# Mutating a nanobody against a bacterial antibiotic biosynthesis monooxygenase

The target was a bacterial antibiotic biosynthesis monooxygenase.

Target sequence: MHAIYFRWKVASGHEQDFERAWQELTELIRAERGGLGSRLHRCADGHYFAYAQWPSELVWAVQPEPTARMAELRNQMRACAELVDGPLRGDVVADLLVSATPE

Starting nanobody, numbered sequentially rather than by an antibody scheme: QVQLQESGGGLVEAGGSLRLSCLGSGLTFTPYIMGWFRQAPGKEREFVASIYTSSGSTNYADSVKGRFTISRDNAKNTVYLQMSSLKPEDTAVYYCAGVLGNGRGVWGQGTQVTVSS

All structures and changes in binding described here were predicted by computer, not measured in the lab.

## 1. Y52→F

Incorporating Y52→F was predicted to reduce affinity sharply. In the starting design, Y52 in the binder's CDR2 loop lay against the target's E57 and D91 and hydrogen-bonded to them. Phenylalanine kept the ring but lacked the hydroxyl, and the variant could not be placed reliably on the target. This suggested that a bare ring was a poor partner for these acidic residues. The starting design remained the incumbent.

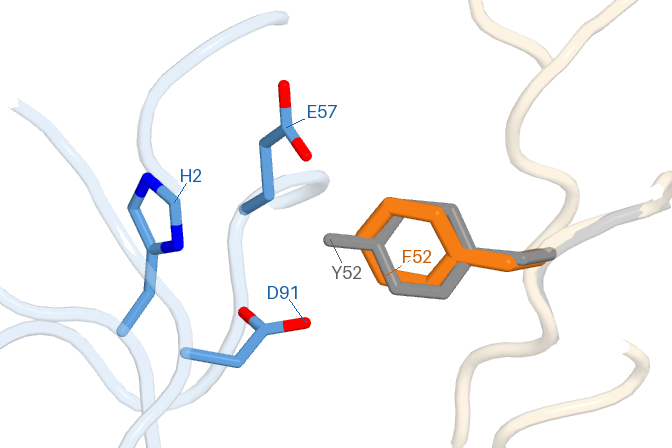
Y52→F laid onto the incumbent's pose, with the old side chain in gray, the new one in orange, and target residues H2, E57 and D91 in blue. Dashes in these pictures mark polar contacts in a single prediction; the discussion ignores those that don't recur across predictions.

## 2. A97→G

Versus the incumbent, A97→G was predicted to bind far worse. The binder's A97, at the base of CDR3, only grazed the target's L58, yet glycine there left no convincing bound structure. So slight a contact did not explain the loss. Removing the methyl group may have loosened the base of the loop.

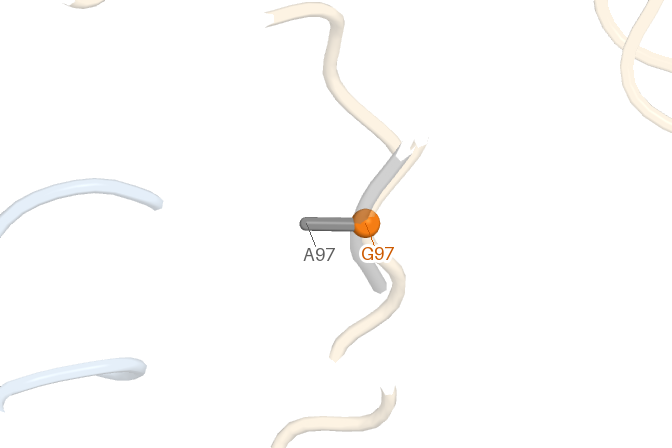
A97→G laid onto the incumbent's pose, with no target residue near enough to draw.

## 3. Y32→H

With Y32→H, the nanobody ranked alongside the incumbent in predicted binding. Y32, in CDR1, had rested against the target's E57 and hydrogen-bonded to it. The smaller histidine kept the bond but gave up the packing, which implied that the packing contributed little. With no gain, the mutation was not carried forward.

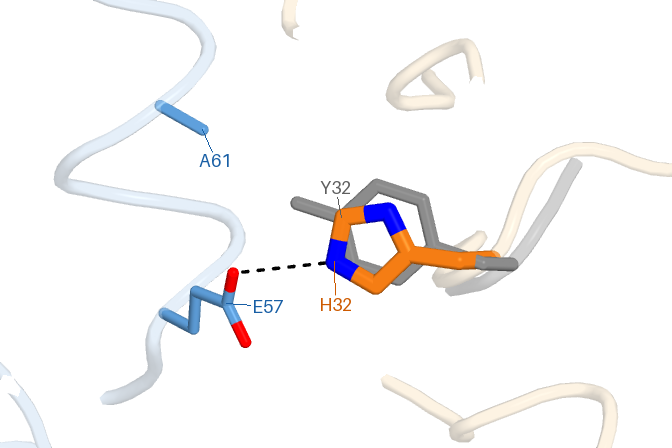
Y32→H beside target residues E57 and A61.

## 4. Y52→G/V99→L

Once Y52→G/V99→L was introduced, the nanobody was expected to bind much more loosely. Glycine removed the side chain that had engaged the target's E57 and D91, while leucine enlarged a CDR3 residue that had sat against the target's A61. No dependable complex emerged. Losing the tyrosine was a plausible cause, given variant 1, but the separate effects could not be told apart.

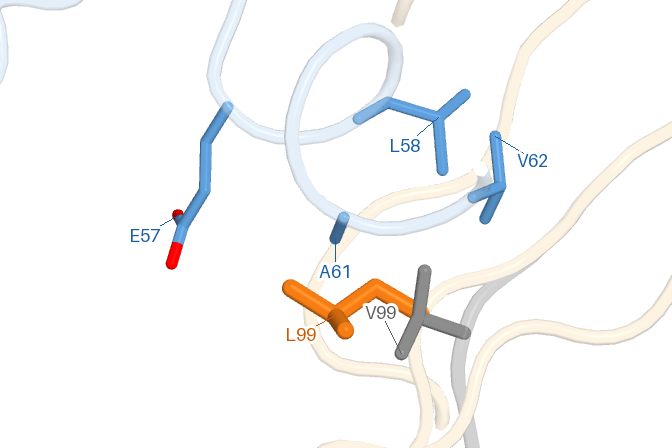
V99→L with target residues E57, L58, A61 and V62.

## 5. G101→D

Introduced into this binder, G101→D was a predicted improvement for binding. Neither glycine nor aspartate at this CDR3 position made lasting contact with the target, so the contacts offered no explanation. Aspartate allows fewer backbone conformations than glycine and might have steadied the loop. This variant became the incumbent, and subsequent variants carried D101.

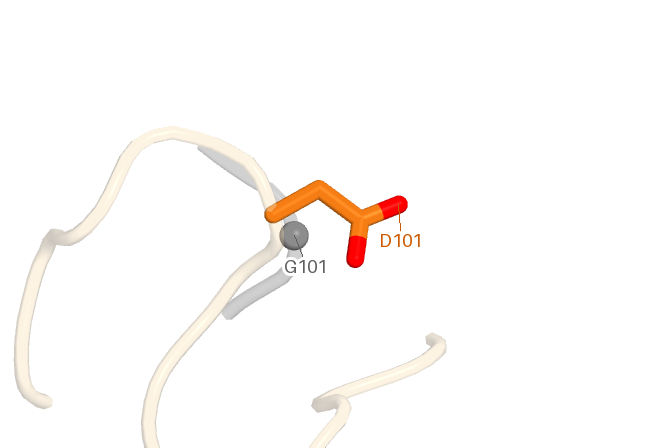
G101→D, with no target residue close enough to show.

## 6. S50→G/A97→G

Incorporating S50→G/A97→G greatly reduced the computed affinity. The binder's S50, in CDR2, had hydrogen-bonded to the target's S56 and leaned on its L58, which the binder's A97 also brushed. With both side chains gone, the binding arrangement became uncertain. Because A97→G had already been very damaging alone, the variant said little about the value of S50.

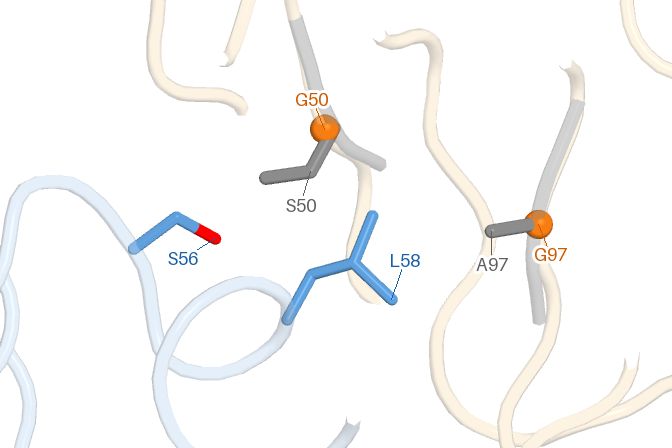
S50→G/A97→G laid onto the incumbent's pose, with target residues S56 and L58.

## 7. M34→F/G98→M

Compared with the incumbent, M34→F/G98→M was modelled as binding far worse. M34 in CDR1 had made only glancing contact with the target's L58, as had G98 in CDR3 with the target's L58 and V62. Both mutations added bulk, and the nanobody no longer settled into a credible position. Crowding, within the binder or against the target, was a possible cause, though neither mutation could be singled out.

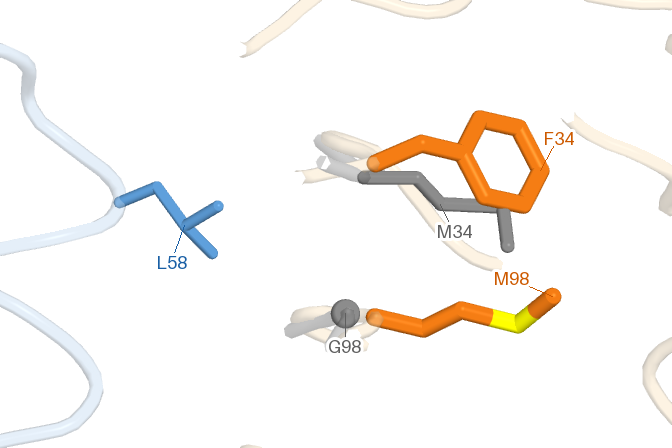
M34→F/G98→M laid onto the incumbent's pose, near target residue L58.

## 8. P31→L/S57→D

With P31→L/S57→D, the nanobody ranked above the incumbent in predicted binding. Binder positions 31 in CDR1 and 57 in CDR2 had no persistent contact with the target before or after, leaving the gain unexplained. Replacing proline frees the backbone, and adding aspartate changes the surface charge, so either could have acted indirectly. Both mutations joined G101→D in the new incumbent.

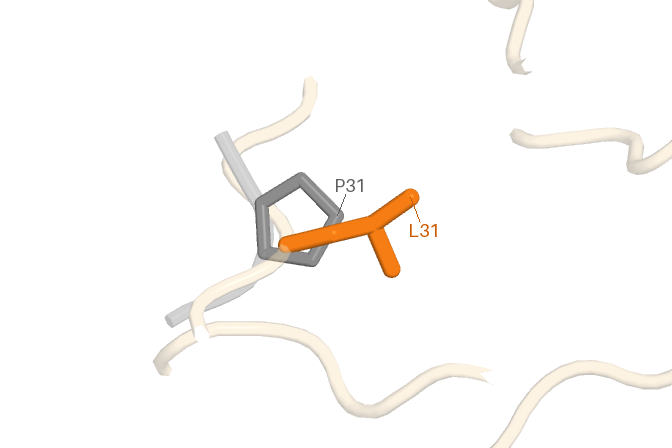
P31→L, with no target residue within drawing distance.

## 9. I33→V/Y52→K

Once it carried I33→V/Y52→K, the nanobody was predicted to hold the target far more loosely. I33 in CDR1 had touched the target's E57 and L58, whereas the shorter valine reached only L58. Lysine at binder position 52 formed salt bridges with the target's E57 and D91, replacing the tyrosine's hydrogen bonds and packing.

A positive charge beside acidic residues looks attractive, but charged groups must shed water to pair, and a flexible lysine lacks a ring's broad surface. The salt bridges apparently did not repay what the mutations together removed.

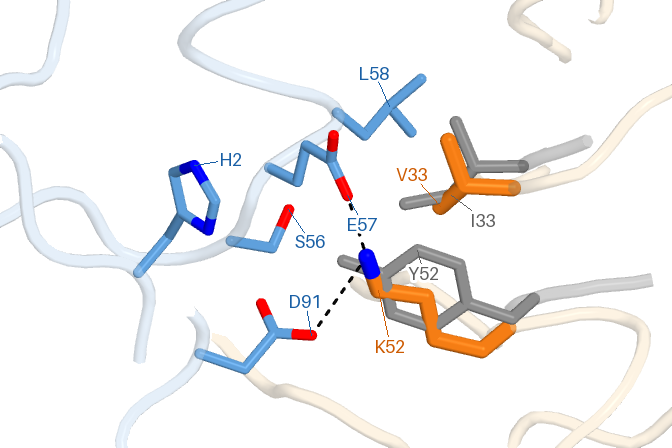
I33→V/Y52→K among target residues H2, S56, E57, L58 and D91.

## 10. Y52→N/A97→S

Introduced into the incumbent, Y52→N/A97→S was a setback for predicted binding. Asparagine can form hydrogen bonds, but at binder position 52 it kept no stable contact, probably because it was too short to reach the target's E57 and D91. Serine at binder position 97 still skimmed the target's L58 and now skimmed its V62 too. The lost tyrosine contacts were the more obvious liability, although this pair alone could not establish that.

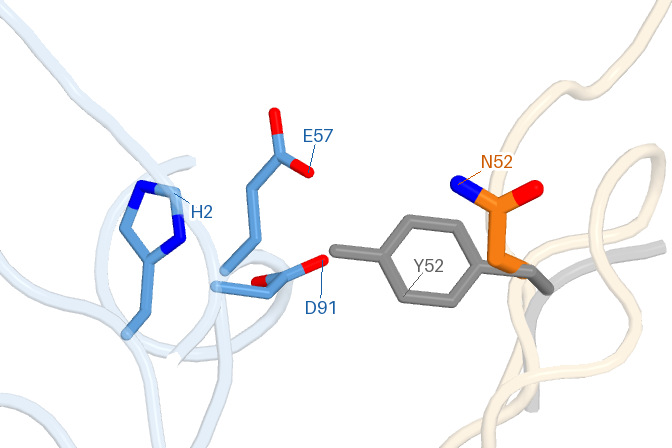
Y52→N with target residues H2, E57 and D91.

## 11. Y52→K/A97→Y

Incorporating Y52→K/A97→Y was expected to lower affinity severely. The binder lost the ring that had met the target's E57 and D91, and gained one where a small alanine had sat at the edge of the target's L58. Unlike the earlier lysine variant, this one gave no trustworthy complex. A tyrosine may have been too large for the base of CDR3, but its effect was not isolated.

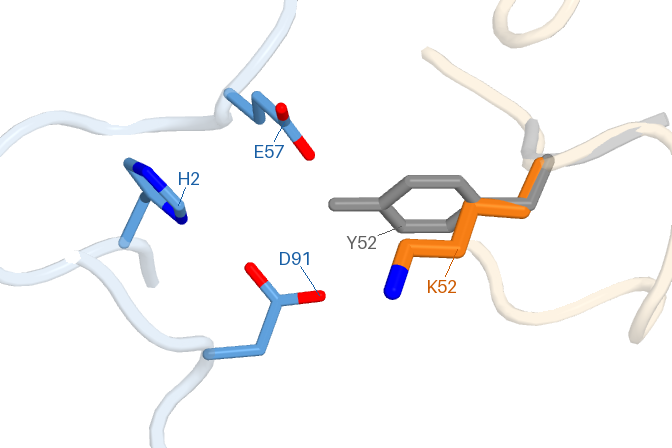
Y52→K laid onto the incumbent's pose, with target residues H2, E57 and D91.

## 12. N59→L

Versus the incumbent, N59→L was computed to bind worse. N59 in CDR2 had hydrogen-bonded to the backbone of the target's M1 while resting on the target's S56. Leucine, similar in size but nonpolar, preserved the S56 contact and lost the bond. The amide therefore seemed to contribute something that filling the space could not.

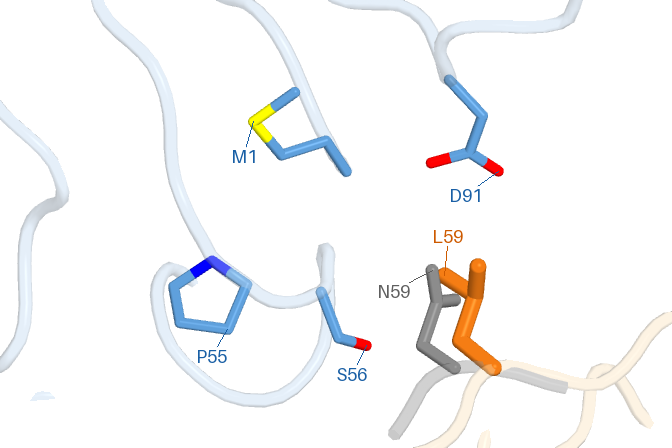
N59→L beside target residues M1, P55, S56 and D91.

## 13. Y52→N

With Y52→N alone, the nanobody fell far below the incumbent in predicted binding. Asparagine again failed to engage the target, forfeiting the tyrosine's hydrogen bonds and close fit with target residues E57 and D91. This mutation was thus sufficient for a large loss. The milder drop in variant 10 hinted that A97→S had cushioned it, without showing that serine would help a binder that kept Y52.

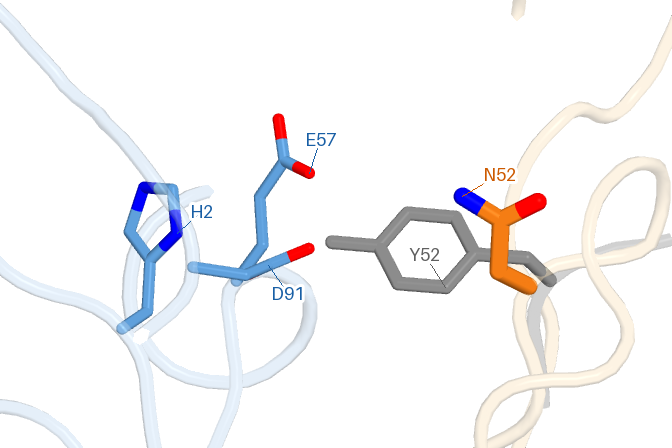
The single mutation Y52→N, with target residues H2, E57 and D91.

## 14. M34→K

Once M34→K was in place, the nanobody was predicted to bind much more weakly, and its position on the target became unclear. The marginal contact between the binder's M34 and the target's L58 could hardly account for this. That CDR1 position usually points into a nanobody's core, so a charge there may have disturbed the support for its neighbors Y32 and I33.

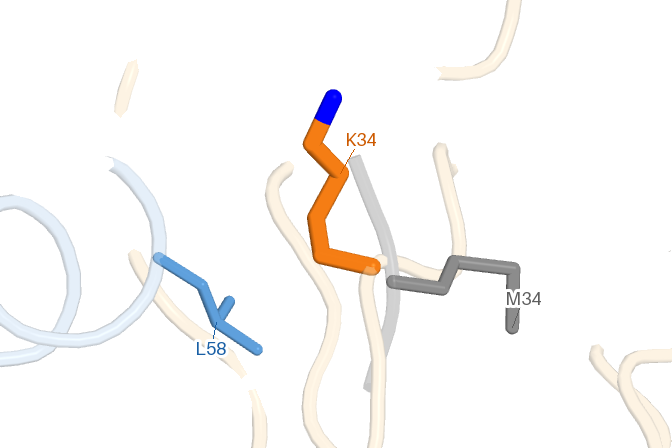
M34→K laid onto the incumbent's pose, near target residue L58.

## 15. A97→L

Introduced into this binder, A97→L was a major setback for computed binding. A larger hydrophobic side chain might have built on alanine's faint contact with the target's L58, but no reliable bound arrangement was found. Since glycine had also fared badly, the base of CDR3 appeared to need a small side chain, with little room for more.

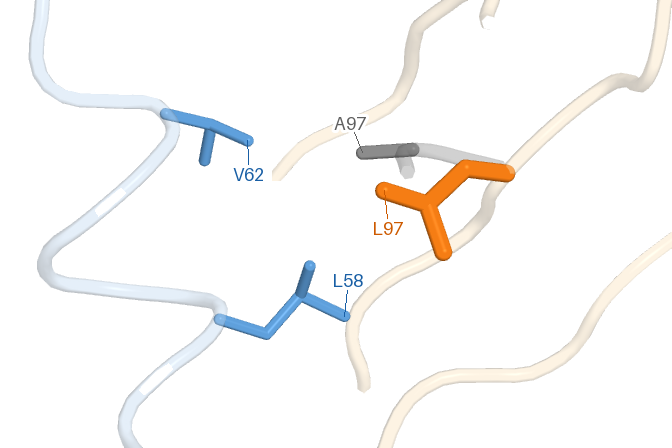
A97→L with target residues L58 and V62.

## 16. Y52→W/A97→S

Incorporating Y52→W/A97→S cut predicted affinity steeply. The incumbent's Y52 had bonded to the target's E57 and D91, and its A97 had grazed the target's L58, but the variant's placement was too uncertain to assign contacts. Tryptophan is aromatic and can donate a hydrogen bond, yet it is bulkier than tyrosine and holds its donor elsewhere. That mismatch was a reasonable suspect, though a contribution from serine could not be excluded.

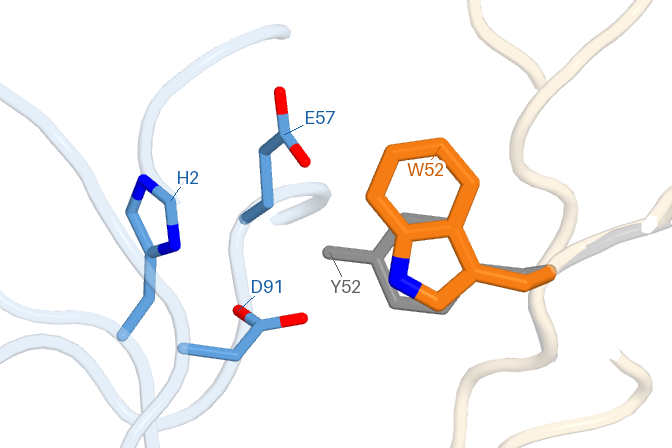
Y52→W laid onto the incumbent's pose, with target residues H2, E57 and D91.

## 17. I33→V

Against the incumbent, I33→V was predicted to bind worse. Valine in CDR1 kept contact with the target's L58 but lost its E57. The hydrogen bond between the binder's S50 and the target's S56 also disappeared, suggesting that trimming a single carbon had shifted the neighboring fit. The loss was smaller than in variant 9, which implied that Y52→K had added harm there despite its salt bridges.

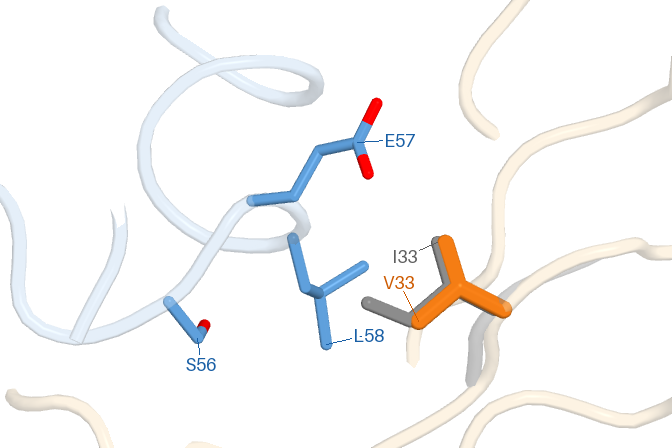
I33→V beside target residues S56, E57 and L58.

## The final design and what the target favored

The best design was variant 8, carrying P31→L/S57→D/G101→D.

Final sequence: QVQLQESGGGLVEAGGSLRLSCLGSGLTFTLYIMGWFRQAPGKEREFVASIYTSSGDTNYADSVKGRFTISRDNAKNTVYLQMSSLKPEDTAVYYCAGVLDNGRGVWGQGTQVTVSS

It ranked far above the starting design in predicted binding, and its interface was modelled with moderate confidence. Its contacts were the same as at the start, so they did not explain the gain.

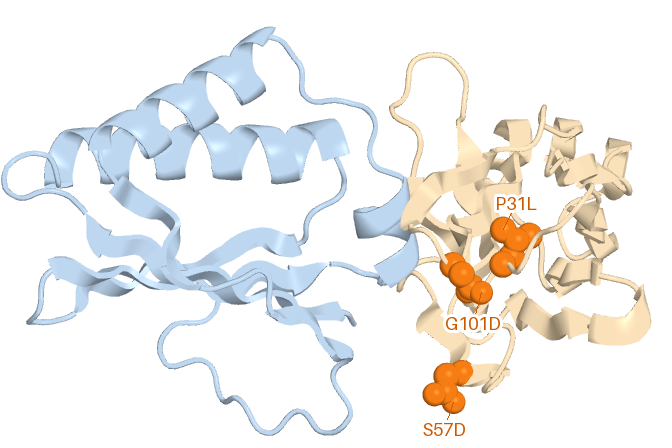
The final complex, with the target in pale blue, the binder in pale orange, and the side chains changed by P31→L/S57→D/G101→D as orange spheres.

The predictions favored a binder that met the target's E57 and D91 with tyrosine at position 52, apparently for its combination of ring and well-placed hydroxyl. Every variant that replaced it fared worse. They also favored isoleucine at binder position 33, spanning the target's E57 and L58, and asparagine at 59, bonding to the backbone of the target's M1. Binder position 32 accepted tyrosine or histidine, each hydrogen-bonding to the target's E57.

The binder's hydrophobic F37, F47, V99 and W107 together covered the target's P55, S56, L58, V59, A61 and V62, while the binder's S50 bonded to the target's S56. None of these binder residues was mutated alone, so their preferences remained untested.

Near the target's L58, the predictions argued against glycine or a bulky residue at binder position 97, lysine at 34, and added bulk at 34 and 98 together. Overall, they favored preserving the contacting side chains and seeking gains in loop positions outside the contact surface, as with D101 and the L31/D57 pair.